# Side-chain replacements in a minibinder against N6-adenine methyltransferase

The target is an N6-adenine methyltransferase from Sar.

Target sequence: MNDKKNKFIVKNPENANFNQYWYSSKTIELLVNQTLQNGKICAFLSTPSVFYSIQDQQFLKNCFLFEYDNKFAKNNTNFIYFDFKNPQEIPVQYHNQFDFILIDPPFITRDVWEKYSEAAKIIGKKDQNNVLIANILASSIDENQQMLQELLCLKKRISRPLIPNLVYQYSFFSNYDHEELDAVNPEIGF

Starting binder: NFIESYNFTEADKELLKSFPPRKLKFLEEIYEKLEKGEPLTEEQRIYLERFLIQRKRFAEDFARQ

Co-folded model of the target and the binder:
């Protein structure tokens, strides 16, 4: 069995000065699978490694990368410039559109998560009663569990992302159930 | 209590609370070696370097609150 490294990780070295630490190749695969299984029109809030790892070109037409750094913009992709500080400036065409949202902010503090949560609520698909029905998958520290429940109704999941060069450990948080999220990640073992 | 040791700032303590026990113990072992003047392994040196960088970034983010 070949241990192929993810092409995004190989091409885009981590830059610690930007707090940039990538998921492992296997964690990216897990997140791509979650996207494919739980979303039809998908938003990737500051998660270029997962977005650019989607290989199904037909599916990718319905995937949108929301990202501040124009270095990650590529021709013929749905790249949307996104400054998290100003979520109200997201163009109206993206409001109430996405049934799956992946969120990995560059910072873990409440003020940043409030802005990302506002963005998710703006772009996320809503039902007839204006209730958010988008599936949301996020990564953060366990200490943010209460905050993420308050902001987005997310629950801490058993599974955890592997981020090899991060010295502490995130958990996955989501508002939907899935067997991969509700089991120990075998790459981590806890 | 390691978290309450070594003159950690409030930002440091908040960060360290997010460490799983195994990684917290690994970091504690590094600090014990430094206190005793013992050499670190290459793995310990790399981890300590990453901790110090990420600690700084976390503290900058913490101060924004």
């Amino acid at each position: 069995m070949n241990d192929k490294k993810n092409k995004f990780i190989v091409k885009n070295p981590e830059n610690a000065n930007f707090n940039q630490y990538w998921y492992s190749s296997k964690t990216i695969e897990l997140l791509v699978n979650q996207t494919l299984q739980n979303g039809k029109i998908c938003a990737f809030l500051s998660t270029p490694s997962v977005f650019y790892s989607i290989q199904d070109q037909q599916f990718l037409k319905n995937c949108f990368l929301f990202e501040y750094d124009n270095k990650f913009a590529k021709n013929n992709t749905n790249f949307i410039y996104f400054d998290f500080k100003n979520p109200q400036e997201i163009p109206v065409q993206y409001h109430n559109q996405f049934d799956f949202i992946l969120i990995d902010p560059p910072f873990i503090t409440r003020d940043v998560w409030e802005k990302y949560s506002e963005a998710a609520k703006i772009i996320g698909k809503k039902d007839q009663n204006n209730v958010l029905i988008a599936n949301i998958l996020a990564s953060s520290i366990d200490e943010n569990q209460q905050m993420l429940q308050e902001l987005l109704c997310l629950k801490k999941r058993i599974s955890r992302p592997l981020i090899p060069n991060l010295v502490y450990q995130y958990s996955f948080f989501s508002n939907y159930d899935h067997e991969e999220l509700d089991a120990v990640n075998p790459e981590i073992g806890f | 209590n390691f978290i309450e040791s070594y003159n950690f700032t409030e930002a440091d303590k908040e960060l360290l609370k997010s460490f799983p026990p195994r990684k917290l113990k690994f970091l504690e072992e590094i600090y014990e070696k430094l206190e005793k003047g013992e050499p670190l392994t290459e793995e310990q040196r790399i981890y300590l370097e990453r901790f110090l960088i990420q600690r700084k970034r976390f503290a900058e983010d913490f101060a924004r609150q």

All structures and binding effects described here are computed predictions, not experimental measurements.

1. L15P/R50N/D61L lowers predicted affinity relative to the starting binder, the initial baseline. Neither design docks convincingly, so contacts cannot explain the drop. Proline may disturb the binder's first helix, but its effect cannot be separated from the removal of two charges in the third.

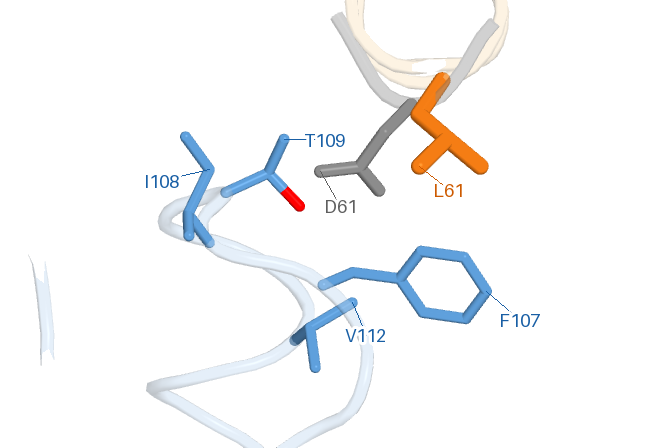
D61L near target F107, I108, T109 and V112, with the old side chain in gray, the new one in orange and target residues in blue. Only one of the repeated predictions is pictured each time, with dashes for its possible hydrogen bonds; the description keeps to bonds found in a majority of the models.

2. R50M leaves predicted affinity about the same. A charged side chain in the binder's third helix becomes a neutral, flexible one. The binding mode remains uncertain, and the baseline is kept.

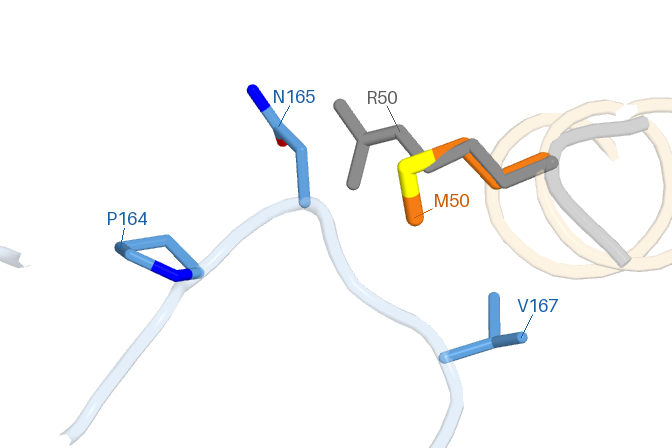
R50M beside target P164, N165 and V167.

3. S18I/Y47W/F62T is predicted to be tolerated, with no real gain, and is not carried forward. The binder's first helix gains a hydrophobic side chain, while the third has one aromatic enlarged and another removed. Without a reliable pose, it is unclear whether each change is harmless or their effects cancel.

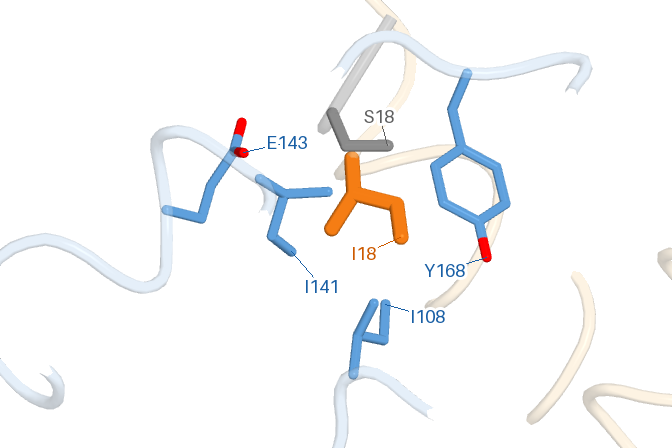
S18I with target I108, I141, E143 and Y168.

4. With K23M/Q54F/R64Y, predicted affinity falls. Polar or charged side chains in the binder's second and third helices become more hydrophobic, yet no well-defined complex emerges, and no single replacement can be blamed.

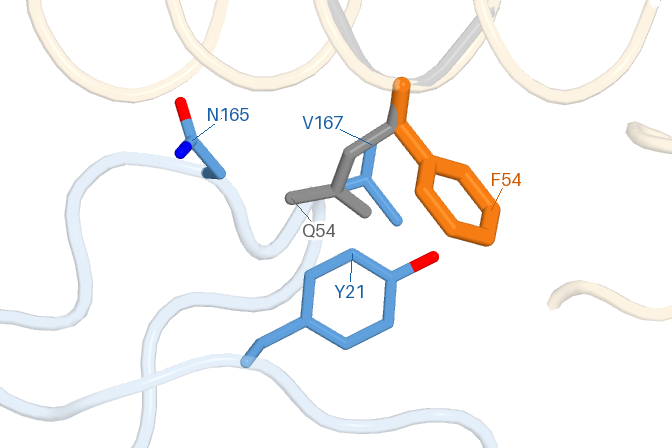
Q54F near target Y21, N165 and V167, with the old binder overlaid on the new pose.

5. Y47W/F62H/R64N, all in the binder's third helix, is predicted to be damaging. Y47W also appears in the tolerated third mutant, which casts some suspicion on the other two replacements, but there are no dependable contacts to check this against.

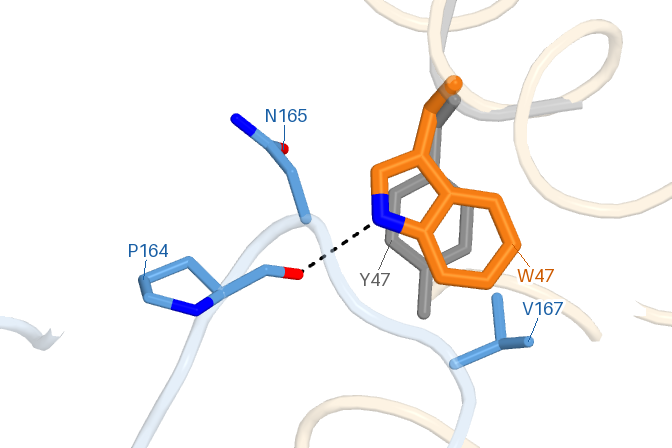
Y47W near target P164, N165 and V167, with the old binder overlaid on the new pose.

6. K17H/K23V/R50I reduces predicted affinity. Each binder helix gives up a positive charge. The placement on the target is still unresolved, so the loss cannot be traced to a particular interaction.

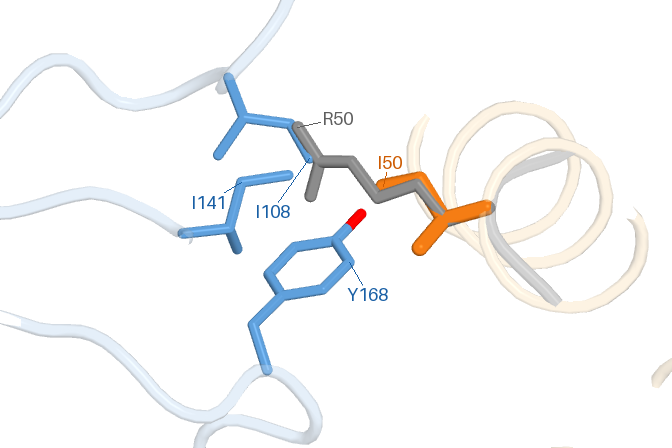
R50I near target I108, I141 and Y168, with the old binder overlaid on the new pose.

7. Q54F alone is predicted to be damaging, so it may contribute to the fourth mutant's decline. This third-helix position seems to suit an amide better than an aromatic ring, though neither pose is firm enough to show why. The starting binder remains the baseline.

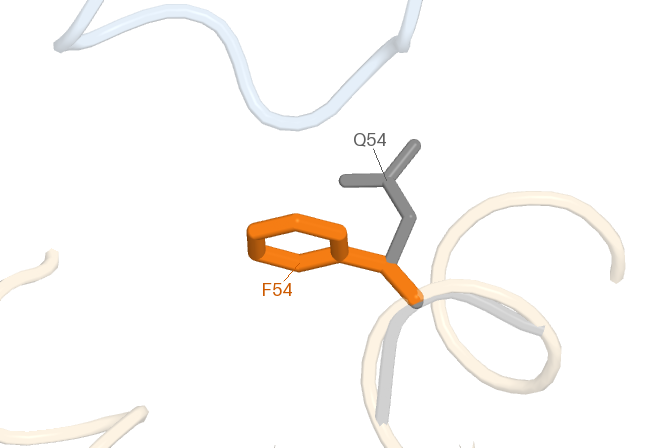
Q54F, with the old binder overlaid on the new pose and no target residue close enough to draw.

8. F19H raises predicted affinity and becomes the baseline. The binder now has a credible pose, in which H19, in the loop after its first helix, hydrogen bonds to target E143 and rests against target E143 and Y168. Histidine keeps a flat ring while adding polar nitrogens, which plausibly suits a carboxylate neighbour better than phenylalanine does.

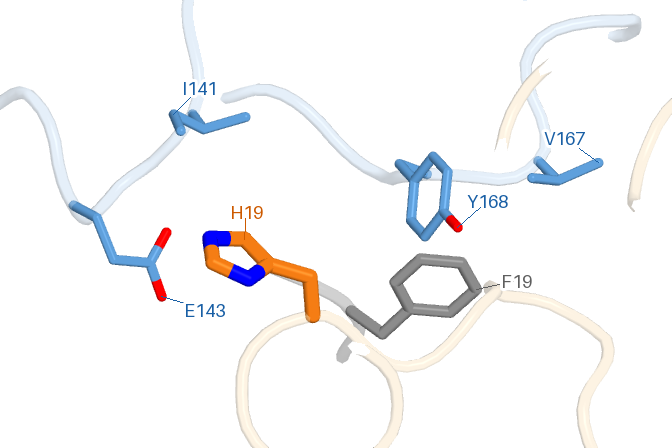
F19H among target I141, E143, V167 and Y168.

9. With E14I/L15I/K17R, predicted affinity rises sharply, and all three first-helix replacements join the baseline. Binder E14 and K17 have no lasting target contacts, whereas I14 grazes target I141 and E143, and R17 lies against E143 and forms a salt bridge with it. Binder I15 packs against target Y168, which L15 only brushes. The pose also shifts: binder S18 now meets target I141 and makes a backbone-to-backbone hydrogen bond with target Q169. Binder H19 leaves target E143 for V167, which binder P21 no longer touches. The salt bridge and closer hydrophobic packing are likely contributors, but no replacement is tested alone.

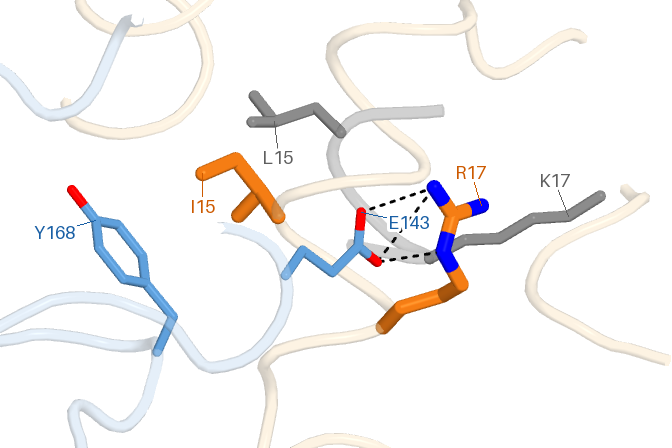
L15I and K17R with target E143 and Y168, the old binder overlaid on the new pose.

10. R17Y/P20N/F62L is predicted to be severely damaging. Binder Y17 only skims target E143 and cannot form a salt bridge. In the binder's loop, P20 packs against target Q169 and F190, while N20 instead hydrogen bonds to Q169 and, backbone to backbone, to target V167. Binder position 62 hardly reaches target T109 either way. Binder P21 and K23 gain contacts, but F51 loses target V167. The new hydrogen bonds apparently do not repay the lost charge pair and packing.

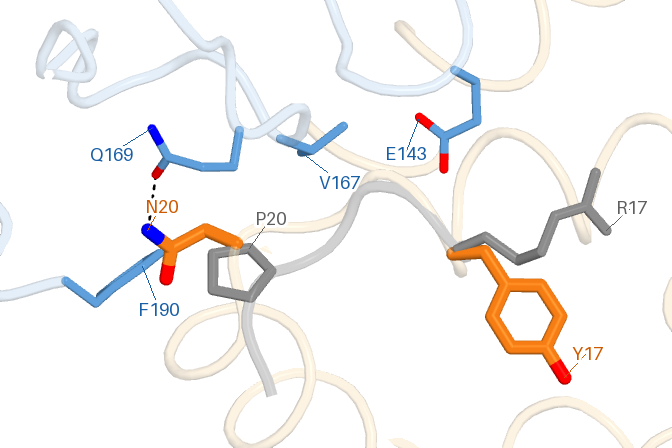
P20N and R17Y with target E143, V167, Q169 and F190.

11. R50E makes predicted affinity fall steeply. In the baseline, binder R50 lies along target N165 and hydrogen bonds to it, whereas the mutant has no reliable pose. Glutamate is shorter, oppositely charged and lacks arginine's donor groups, any of which could matter. The tolerance of R50M is no contradiction, since that comparison involves a binder with no settled interface to lose.

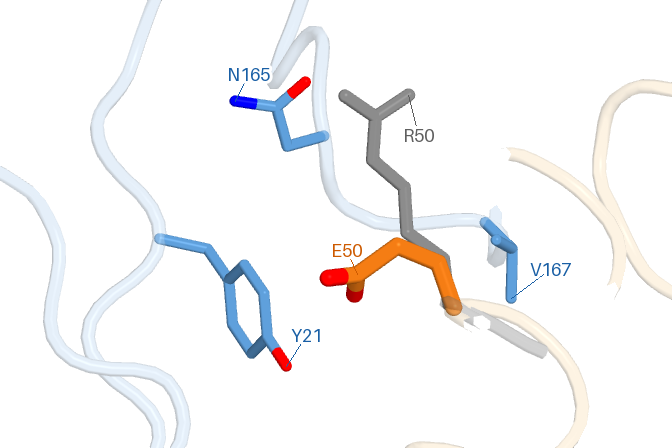
R50E near target Y21, N165 and V167.

12. K23M/F62T/Q65K lowers predicted affinity. Binder K23, in the second helix, donates a hydrogen bond to the backbone of target L166, which methionine's side chain cannot do. The binder's terminal Q65 sits against target T109 and D111 and hydrogen bonds to the backbone of target R110, while K65 finds no stable partner. Binder position 62 stays marginal, so the other two replacements are the likelier causes.

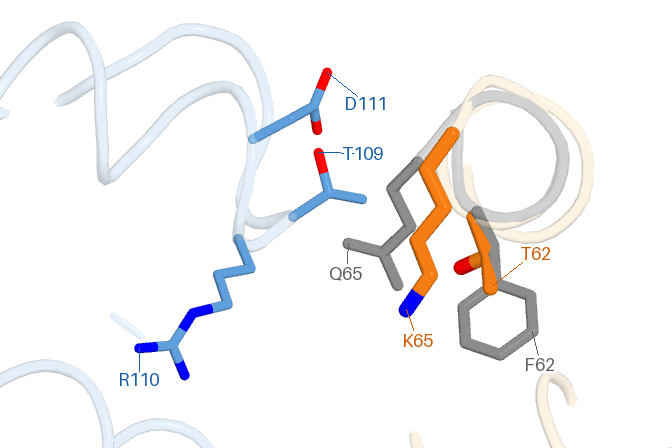
Q65K and F62T beside target T109, R110 and D111.

13. S18L/R57H/F58Y brings a large fall in predicted affinity. Binder L18 spreads across target I141, E143 and Y168 but lacks serine's backbone hydrogen bond to target Q169, and binder R17 loses its salt bridge. In the third helix, H57 touches target N17 and N19 without arginine's hydrogen bond to the N17 backbone. Binder Y58 meets target I108 just as F58 does. The lost polar links may outweigh the extra packing, though the individual effects are unknown.

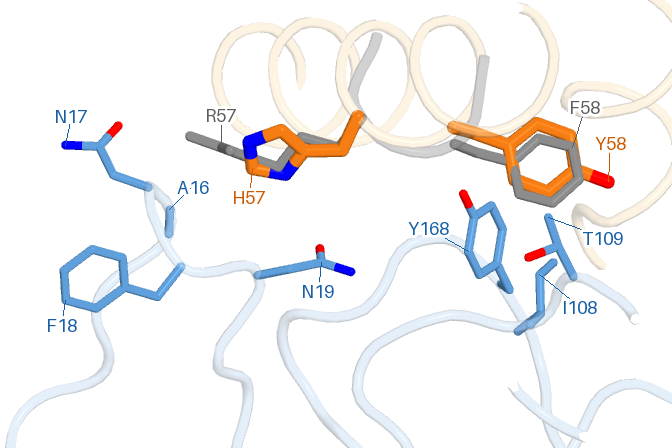
R57H and F58Y with target residues including N17, N19 and I108.

14. R57Q is predicted to be highly damaging. The binder residue still packs against target N19, but its hydrogen bond moves from the backbone of target N17 to that of A16. So modest a change does not readily explain the size of the loss; arginine's length or charge may matter too.

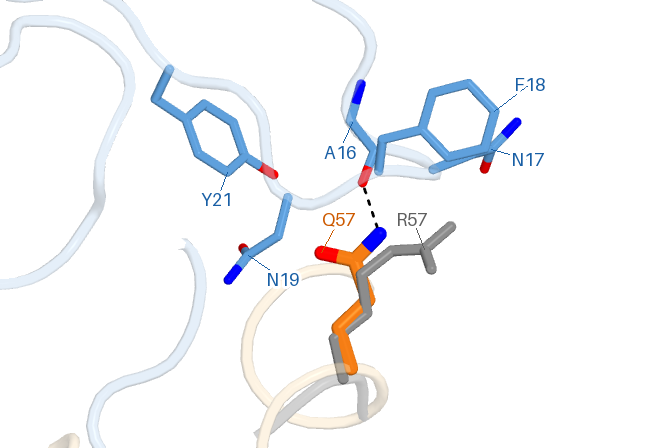
R57Q with target A16, N17, F18, N19 and Y21.

15. With R50K, predicted affinity falls sharply. Binder K50 keeps the positive charge and a hydrogen bond to target N165 but no longer packs against it. Elsewhere, target E143 trades its salt bridge with binder R17 for a hydrogen bond with binder S18, and binder Q65 loses target D111. Charge alone seems insufficient in this pose, where arginine's broad, flat end probably supplies useful contact surface.

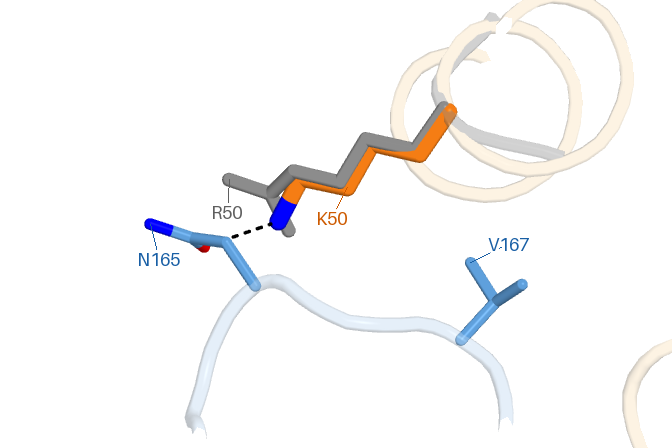
R50K beside target N165 and V167.

16. Q65W is predicted to be strongly damaging. The binder's last residue leaves target T109, R110 and D111 for a hydrophobic patch of target F18, F84, P106 and F107, and the pose shifts. Binder R57 finds new partners but loses its bond to the target N17 backbone, while binder F51 and D61 separate from target V167 and F107, respectively. Accommodating the large ring appears to cost too much elsewhere.

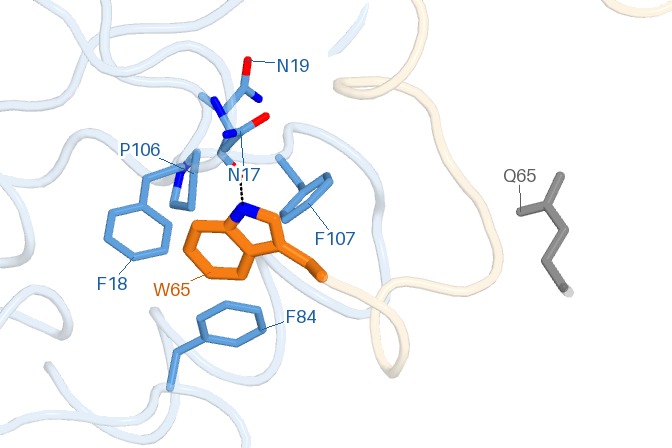
Q65W near target F18, F84, P106 and F107, with the old binder overlaid on the new pose.

17. S18R greatly lowers predicted affinity. Binder R18 rests against target E143, giving up serine's contact with target I141 and its backbone bond to target Q169. As the pose shifts, binder R17 loses its salt bridge, H19 moves from target V167 to Y168, and P20 leaves target Q169, although binder R22 gains hydrogen bonds to the target backbone. Leucine at position 18 accompanies the loss of the same backbone bond and salt bridge, suggesting that this pose needs a small residue. S18I is tolerated only within a triple mutant that has no defined pose.

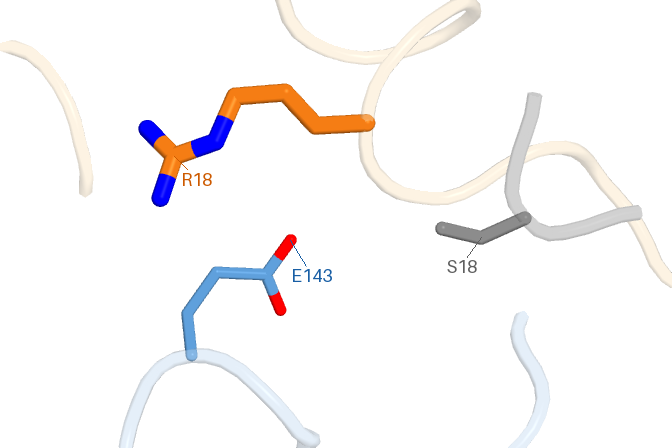
S18R beside target E143, with the old binder overlaid on the new pose.

The best design overall is the ninth mutant, which carries E14I/L15I/K17R/F19H. It has a confidently modelled interface and far higher predicted affinity than the start.

Final binder: NFIESYNFTEADKIILRSHPPRKLKFLEEIYEKLEKGEPLTEEQRIYLERFLIQRKRFAEDFARQ

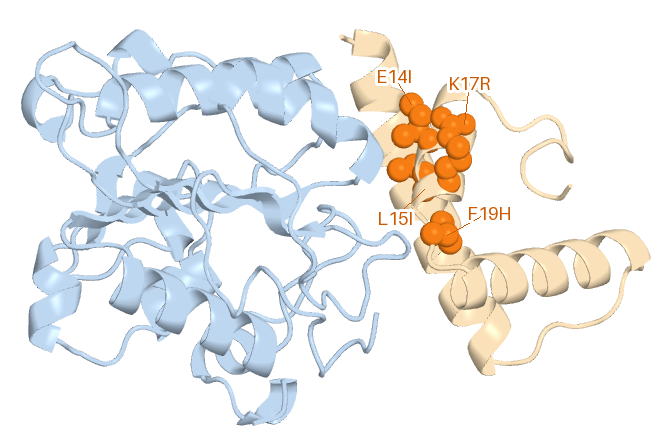
The final complex, with the target in pale blue, the binder in pale orange and side chains that differ from the start as orange spheres.

On the binder's first helix and the following loop, the predictions favor isoleucine at 15 against target Y168, arginine at 17 paired with target E143, and a small residue at 18 whose backbone can reach target Q169. Histidine is preferred to phenylalanine at 19. Binder P20 covers target Q169 and F190, and K23 on the second helix donates to the target L166 backbone. Support for positions 15, 17, 20 and 23 comes only from combined replacements.

On the third helix, the predictions favor arginines at 50 and 57, facing target N165 and the N17 backbone, and glutamines at 54 and 65, which also hydrogen bond to the target backbone. Binder aromatics Y47 and F51 lie against target V167, F58 against target I108, and the acidic D61 against target F107. In this pose, the models argue against bulk at 18 or 65, shorter substitutes for the interface arginines, and extra hydrophobic contact gained at the expense of existing hydrogen bonds and the salt bridge.